Tuning a minibinder against a Leptospira SLBB domain protein

The target is an SLBB domain protein from Leptospira. Its site runs along a largely hydrophobic helix, across a short helix and loop, and onto a polar patch rich in acidic residues.

Target sequence: MFLKITKYLVAGLIVSCFAFYLKEHPEIRNHIYTPEMIEVSIKGPVKHPGVYNLESGSTGRDLIEKAGGLLPGASVKIEENGLNQLLVDGQALDLGKR

The starting binder has 67 residues and two helices: DILFIIQKKANKFITDMVVKEIEEELRKKNPEAFEQQLKVRKKNVEKSSKKLDSIFTSITSFVLSLD

Co-folded model of the target and the binder:
């Protein structure tokens, strides 16, 4: 009985200390809270067209930024609200031709 | 069971903090996509919260198994 109560107290203390440690250490917390990744491709007037891995929930704007941004003088057909649409895994974003 | 309550409260505390950080980031960067991005990011956070719960359960199980 005494040993069992001590084990419960120790377990509760360790969990509480670990939670507090995670609060103060975002770098450790990020190992636990890893984002889900999607694979998407981009074609068009961007600096680096190709295939990229982005966090699930990324938008076309994020993909263009990852690709190095639009080329100078580039004209894209997709308006701002189209660039704010979420990407899905396996999506190909075609910004049209230059 | 007090240990279960402690475990759940600790998990909720960390998860709520992470969600608040995500909300602040998304609202500043892209307010027009905020609702859509937040929904997906919360789903990821919920999956990670289950990972954290498993870690806590492993800790408590290990401690309770000691003699």

All structures and binding outcomes here are computed, and none is measured. Each mutant is made from, and compared with, the best design so far, called the reference. Changes always refer to the binder.

1. Binder Ser48, in the second helix, hydrogen-bonds to the backbone of target Ile32 and rests against target Tyr33. Would swapping the reference for the Ser48Gln mutant improve binding? Prediction: yes, an improvement. Glutamine stays against target Tyr33 and bonds to target Thr34 instead, probably thanks to its longer reach. This mutant becomes the reference.

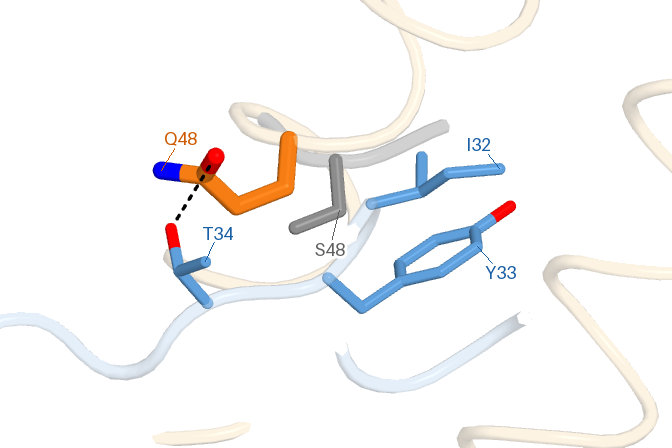
Ser48Gln beside target Ile32, Tyr33 and Thr34, with the old side chain gray, the new one orange and target residues blue. Only one of the repeated predictions is pictured each time, with dashes for its possible hydrogen bonds; only those that persist from model to model count as bonds in the text.

2. In the first helix, binder Leu3 lies against target Tyr8 and Ala11, while binder Lys29 forms a salt bridge with target Asp62. Does the binder attach better after Leu3Phe + Lys29Gly? Prediction: no, it attaches less well. Phenylalanine only grazes target Tyr8, and glycine gives up the salt bridge and may loosen the helix. Either change could be responsible, and neither is kept.

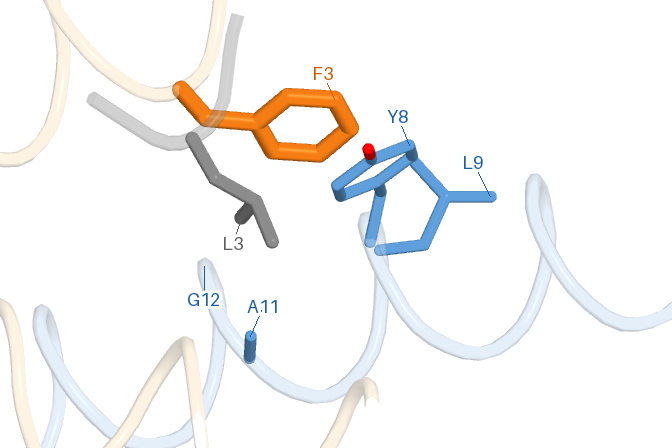
Leu3Phe with target Tyr8, Leu9, Ala11 and Gly12.

3. Binder Gln48 touches target Tyr33 and bonds to target Thr34. Gain, loss or no change from Gln48Ala? Prediction: loss. Alanine still meets the tyrosine, but neither it nor binder Lys51 bonds to target Thr34. Together with the serine result, this suggests that the position needs both length and polarity. Gln48 stays.

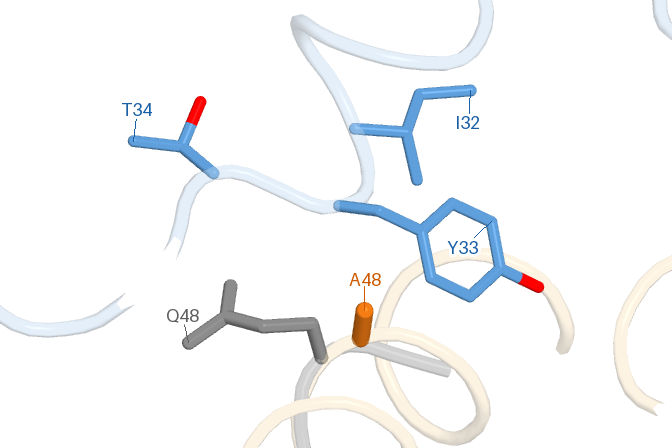
Gln48Ala with target Ile32, Tyr33 and Thr34.

4. Binder Phe13 leans on target Lys23, binder Ala33 skims target Thr59 and Asn84, and binder Leu64 contacts target Lys7 and Tyr8. A quick check on Phe13Val + Ala33Ile + Leu64Ile: gain, loss or wash? Prediction: loss. Val13 hardly reaches target Lys23, and Ile64 keeps its backbone bond to target Lys7 but stops packing against it. Hydrogen bonds to target Asn84 also vanish, perhaps crowded out by Ile33. No single change can be blamed, and the reference stands.

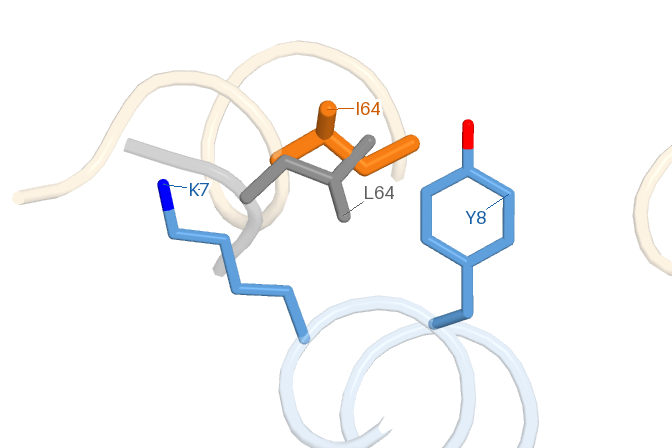
Leu64Ile with target Lys7 and Tyr8.

5. Binder Leu52 nestles among target Leu22, Ile32 and Tyr33. Binder Leu64 meets target Lys7 and Tyr8, and binder Asp67 pairs with that lysine. Does Leu52Trp + Leu64Tyr + Asp67Met weaken or strengthen the grip? Prediction: it weakens it greatly. The mutant cannot be placed reliably on the target, so its contacts are unknown. Oversized rings and a lost charge are plausible causes. The changes are dropped.

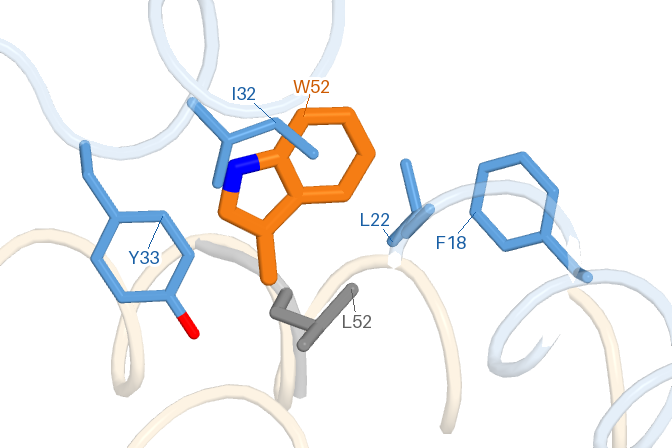
Leu52Trp laid onto the earlier design's pose, with target Phe18, Leu22, Ile32 and Tyr33.

6. Binder Ala10, in the first helix, only brushes target Val15 and Ala19. Is binding impaired by Ala10His? Prediction: not at all, it is enhanced. Histidine hydrogen-bonds to target Ser16 and fits against target Ser16 and Ala19. It appears to fill space that alanine leaves empty while satisfying a polar group on a greasy helix. This is the new reference.

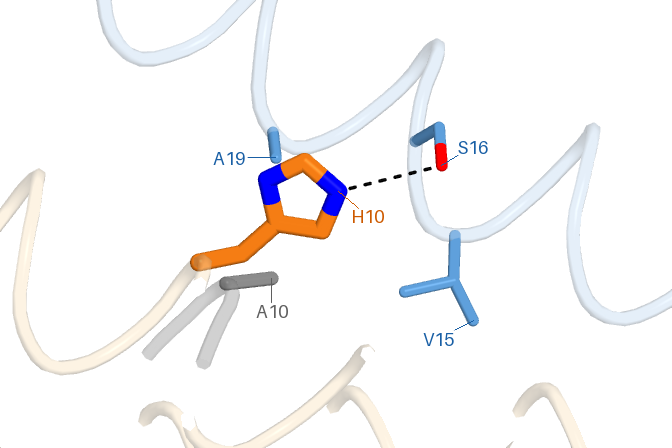
Ala10His with target Val15, Ser16 and Ala19.

7. Binder Glu21 forms a salt bridge with target Arg29, binder Phe56 covers target Val15 and Phe18, and binder Val63 meets target Val10 and Ala11. Would Glu21Asp + Phe56Gln + Val63Ile improve on the reference? Prediction: no, a severe setback. No trustworthy bound arrangement emerges. A polar glutamine on a hydrophobic face is one suspect, though the shorter acid or larger isoleucine may contribute. None is kept.

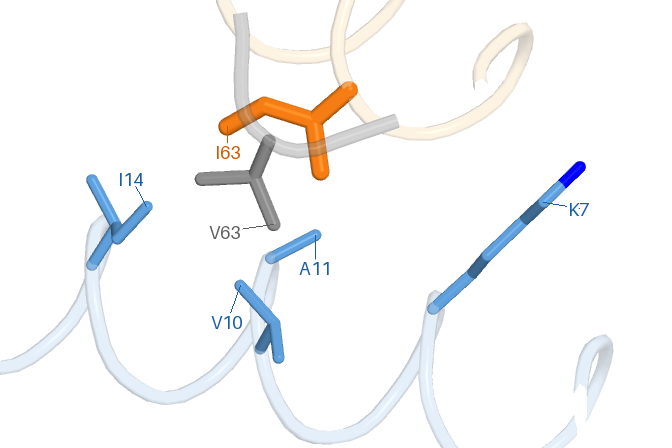
Val63Ile with target Lys7, Val10, Ala11 and Ile14.

8. Binder Ala33 lightly touches target Thr59 and Asn84, while binder Asn44 bonds to the backbone of target Thr34 and lies against target Glu36. After Ala33Glu + Asn44Asp, does the binder attach better? Prediction: no, far less well. Glu33 gains a salt bridge with target Arg61, but neighboring hydrogen bonds to target Asn84 disappear. Asp44 loses the backbone bond and brings a negative charge beside target Glu36, which probably repels it. The reference is retained.

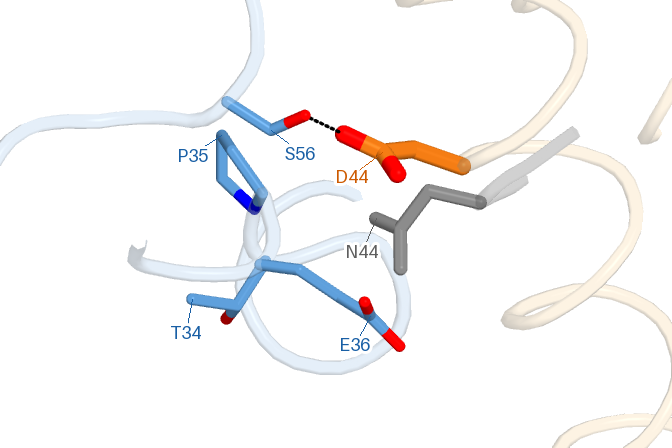
Asn44Asp with target Thr34, Pro35, Glu36 and Ser56.

9. Binder Ser54 and Thr57, in the second helix, make no lasting contact with the target. Gain, loss or no change from Ser54Lys + Thr57Asp? Prediction: gain. The new residues make none either, although binder Gln48 recovers a hydrogen bond to target Thr34. Their opposite charges might steady the helix, but direct contacts do not explain the result. Both changes join the reference.

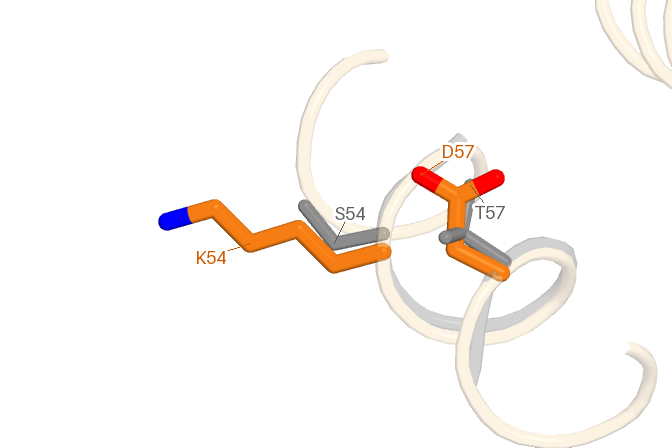
Ser54Lys + Thr57Asp, with no target residue close enough to draw.

10. Binder Phe4 and Val19, in the first helix, have no consistent target partner. Is Phe4Tyr + Val19Ile a gain, a loss or a wash? Prediction: a wash. Neither replacement engages the target, which likely explains why these conservative changes matter so little. They are not carried forward.

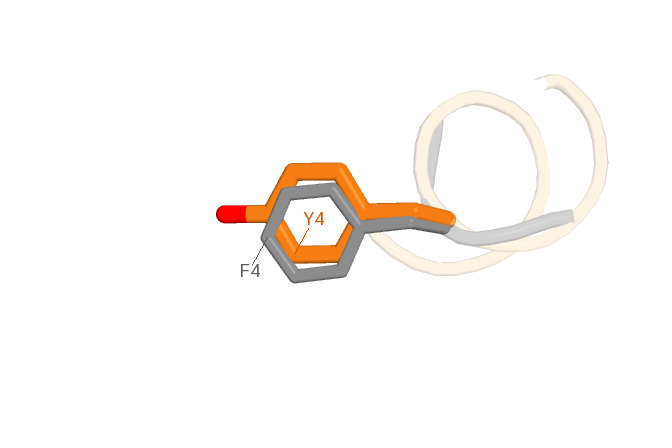
Phe4Tyr, with no target residue within drawing range.

11. Binder Ile14 sits among target Ala19, Leu22 and Tyr33. Does Ile14Phe weaken or strengthen the binder's grip? Prediction: it weakens it sharply. The ring also reaches target Lys23 and Arg29, yet binder Thr15 loses its hydrogen bond to target Tyr33, and binder Asn44 its bond to target Thr34. The extra bulk seems to disturb the surrounding fit, so touching more residues need not help. Ile14 stays.

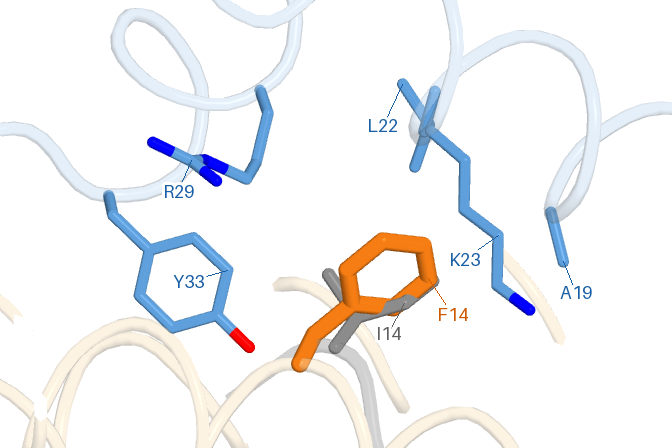
Ile14Phe with target Ala19, Leu22, Lys23, Arg29 and Tyr33.

12. Binder Gln36 rests on target Leu86, whereas binder Ile5 and Phe34 lack stable target contacts. Is binding impaired by Ile5Ser + Phe34Ala + Gln36Ala? Prediction: no, it is enhanced. Ala36 still meets target Leu86, and the other positions remain unengaged. Elsewhere, binder Arg41 gains a hydrogen bond to target Ser58, and binder Leu52 settles against target Leu22. Smaller side chains may let the helices seat better, though no change can be credited alone. This mutant becomes the reference.

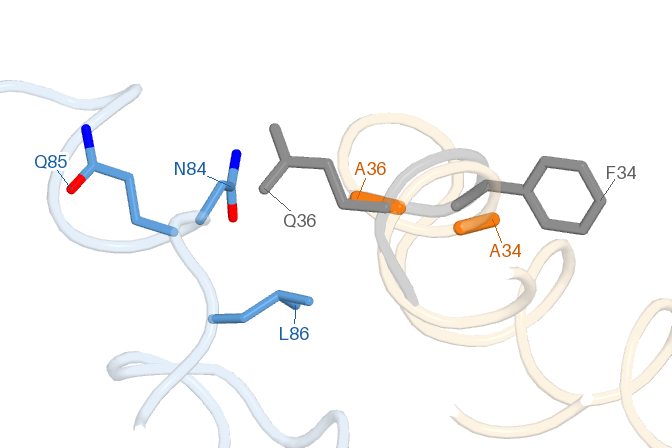
Phe34Ala + Gln36Ala with target Asn84, Gln85 and Leu86.

13. Binder Asn44 hydrogen-bonds to the backbone of target Thr34. Would trading the reference for Asn44Ser improve binding? Prediction: no, a setback. Serine touches target Glu36 but misses the backbone, and binder Gln48 also loses its bond to target Thr34. Asparagine's amide probably suits this spot because serine is shorter and aspartate cannot donate a hydrogen bond. Asn44 stays.

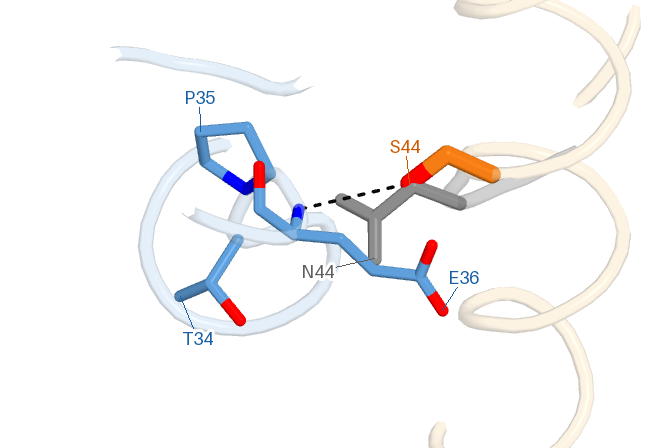
Asn44Ser with target Thr34, Pro35 and Glu36.

14. Binder Leu38, in the second helix, has no regular contact with the target. Does the binder attach better with Leu38Phe? Prediction: no, about as before. Phenylalanine finds no partner either, so its bulk is presumably accommodated outside the interface. The reference is unchanged.

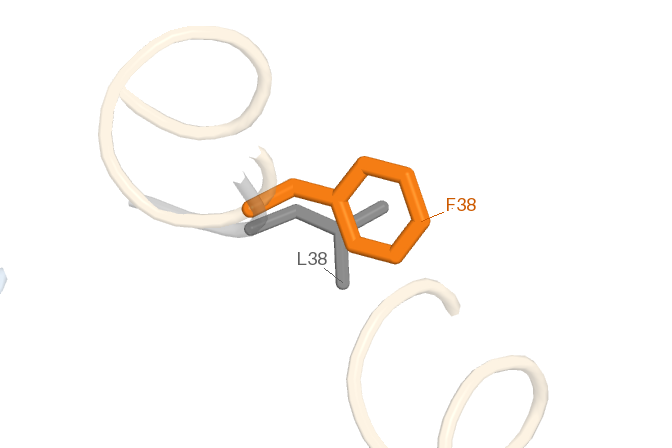
Leu38Phe, with no target residue near enough to show.

15. Binder Phe4 remains unengaged with the target. Gain, loss or no change from Phe4Tyr alone? Prediction: no change. As in mutant 10, the added hydroxyl apparently has nothing on the target to bond with. Phe4 stays.

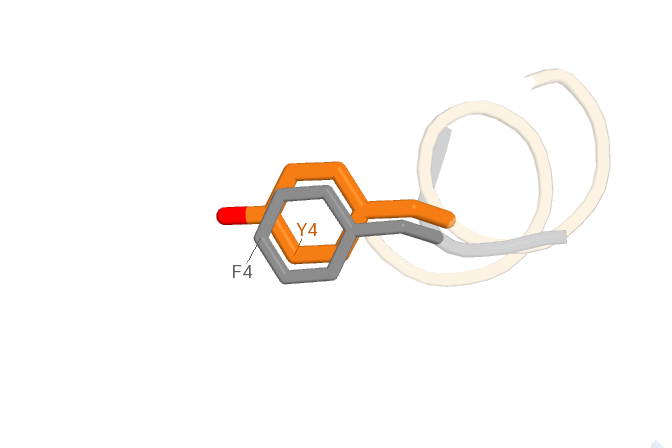
Phe4Tyr, with no target residue close enough to draw.

16. Binder Leu3 contacts target Tyr8 and Ala11. Around the turn between the helices, binder Asn30 and Glu32 bond to target Asn84, with the glutamate near the like-charged target Glu80. A quick check on Leu3Tyr + Asn30Gln + Glu32Lys: gain, loss or wash? Prediction: a large loss. Tyr3 adds contact with target Gly12, Gln30 switches to target Thr59 and Asp62, and Lys32 only skims the surface. Losing the bonds to target Asn84, along with binder Lys29's salt bridges, may outweigh any relief from repulsion. All are discarded.

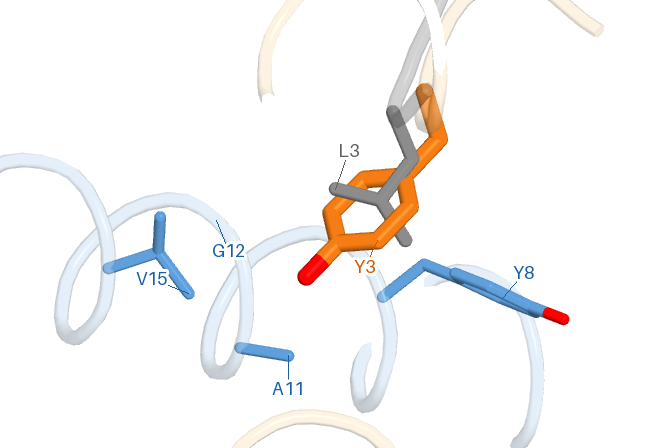
Leu3Tyr with target Tyr8, Ala11, Gly12 and Val15.

17. Binder Val45 presses against target Tyr33. Is the grip weakened or strengthened by Val45Ile? Prediction: neither, it is essentially unchanged. Isoleucine meets the same ring, suggesting room for a slightly larger side chain but no net benefit. Val45 stays.

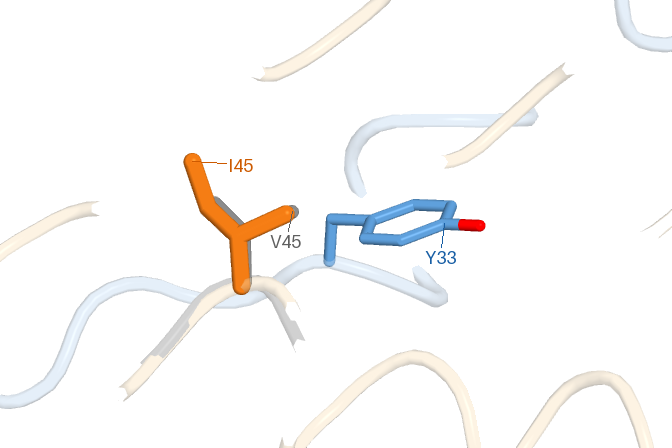
Val45Ile with target Tyr33.

18. Binder Val18 touches target Tyr33, binder Lys51 bonds to target Thr34 and the backbone of target Ile32, and binder Thr60 grazes target Ala11 and Val15. Is binding impaired by Val18Met + Lys51Trp + Thr60Val? Prediction: yes, badly. Met18 adds contact with target Arg29 and Val60 remains marginal, while Trp51 lies against target Ile32 without lysine's hydrogen bonds. Binder Arg41 also loses its bonds to target Ser56 and Ser58. These polar losses are a likely cause, though no change is isolated. The reference holds.

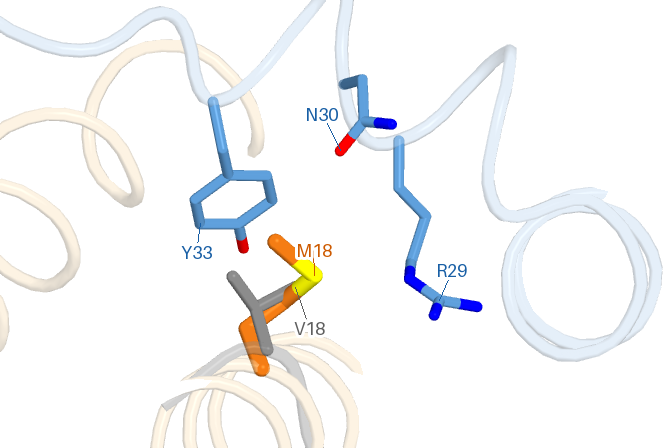
Val18Met with target Arg29, Asn30 and Tyr33.

The best design overall is mutant 12, which is predicted to bind far better than the start and has a confidently modelled interface. It carries Ile5Ser + Ala10His + Phe34Ala + Gln36Ala + Ser48Gln + Ser54Lys + Thr57Asp.

Final sequence: DILFSIQKKHNKFITDMVVKEIEEELRKKNPEAAEAQLKVRKKNVEKQSKKLDKIFDSITSFVLSLD

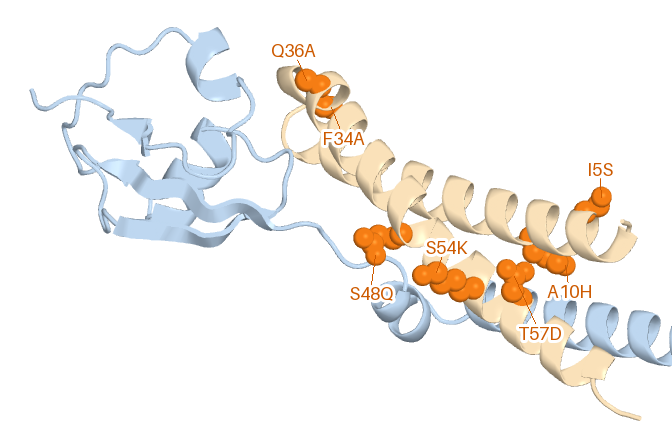
The whole final complex, with the target pale blue, the binder pale orange and side chains that differ from the start as orange spheres.

What does this target want from a binder? Along its hydrophobic helix, the predictions favor a nonpolar face built from binder Leu3, Ile14, Leu52, Ile55, Phe56, Ile59, Val63 and Leu64, with binder His10 supplying a hydrogen bond to target Ser16. Around target Ile32, Tyr33 and Thr34, they favor donors with enough reach, namely binder Asn44, Gln48 and Lys51, beside a modest hydrophobic residue at binder position 45.

The favored design also pairs charges: binder Glu21 with target Arg29, binder Lys29 with target Asp62 and Glu65, and binder Arg41 with target Glu55. Binder Asn30 and Glu32 hold target Asn84, with a small alanine next to them at binder position 33.

The predictions argue most directly against phenylalanine at binder position 14 and shorter side chains at 44 and 48. With less certainty, because the changes come in groups, they discourage aromatic rings at binder positions 3, 51, 52 and 64, bulk at 33, a polar residue at 56 and an acid beside target Glu36.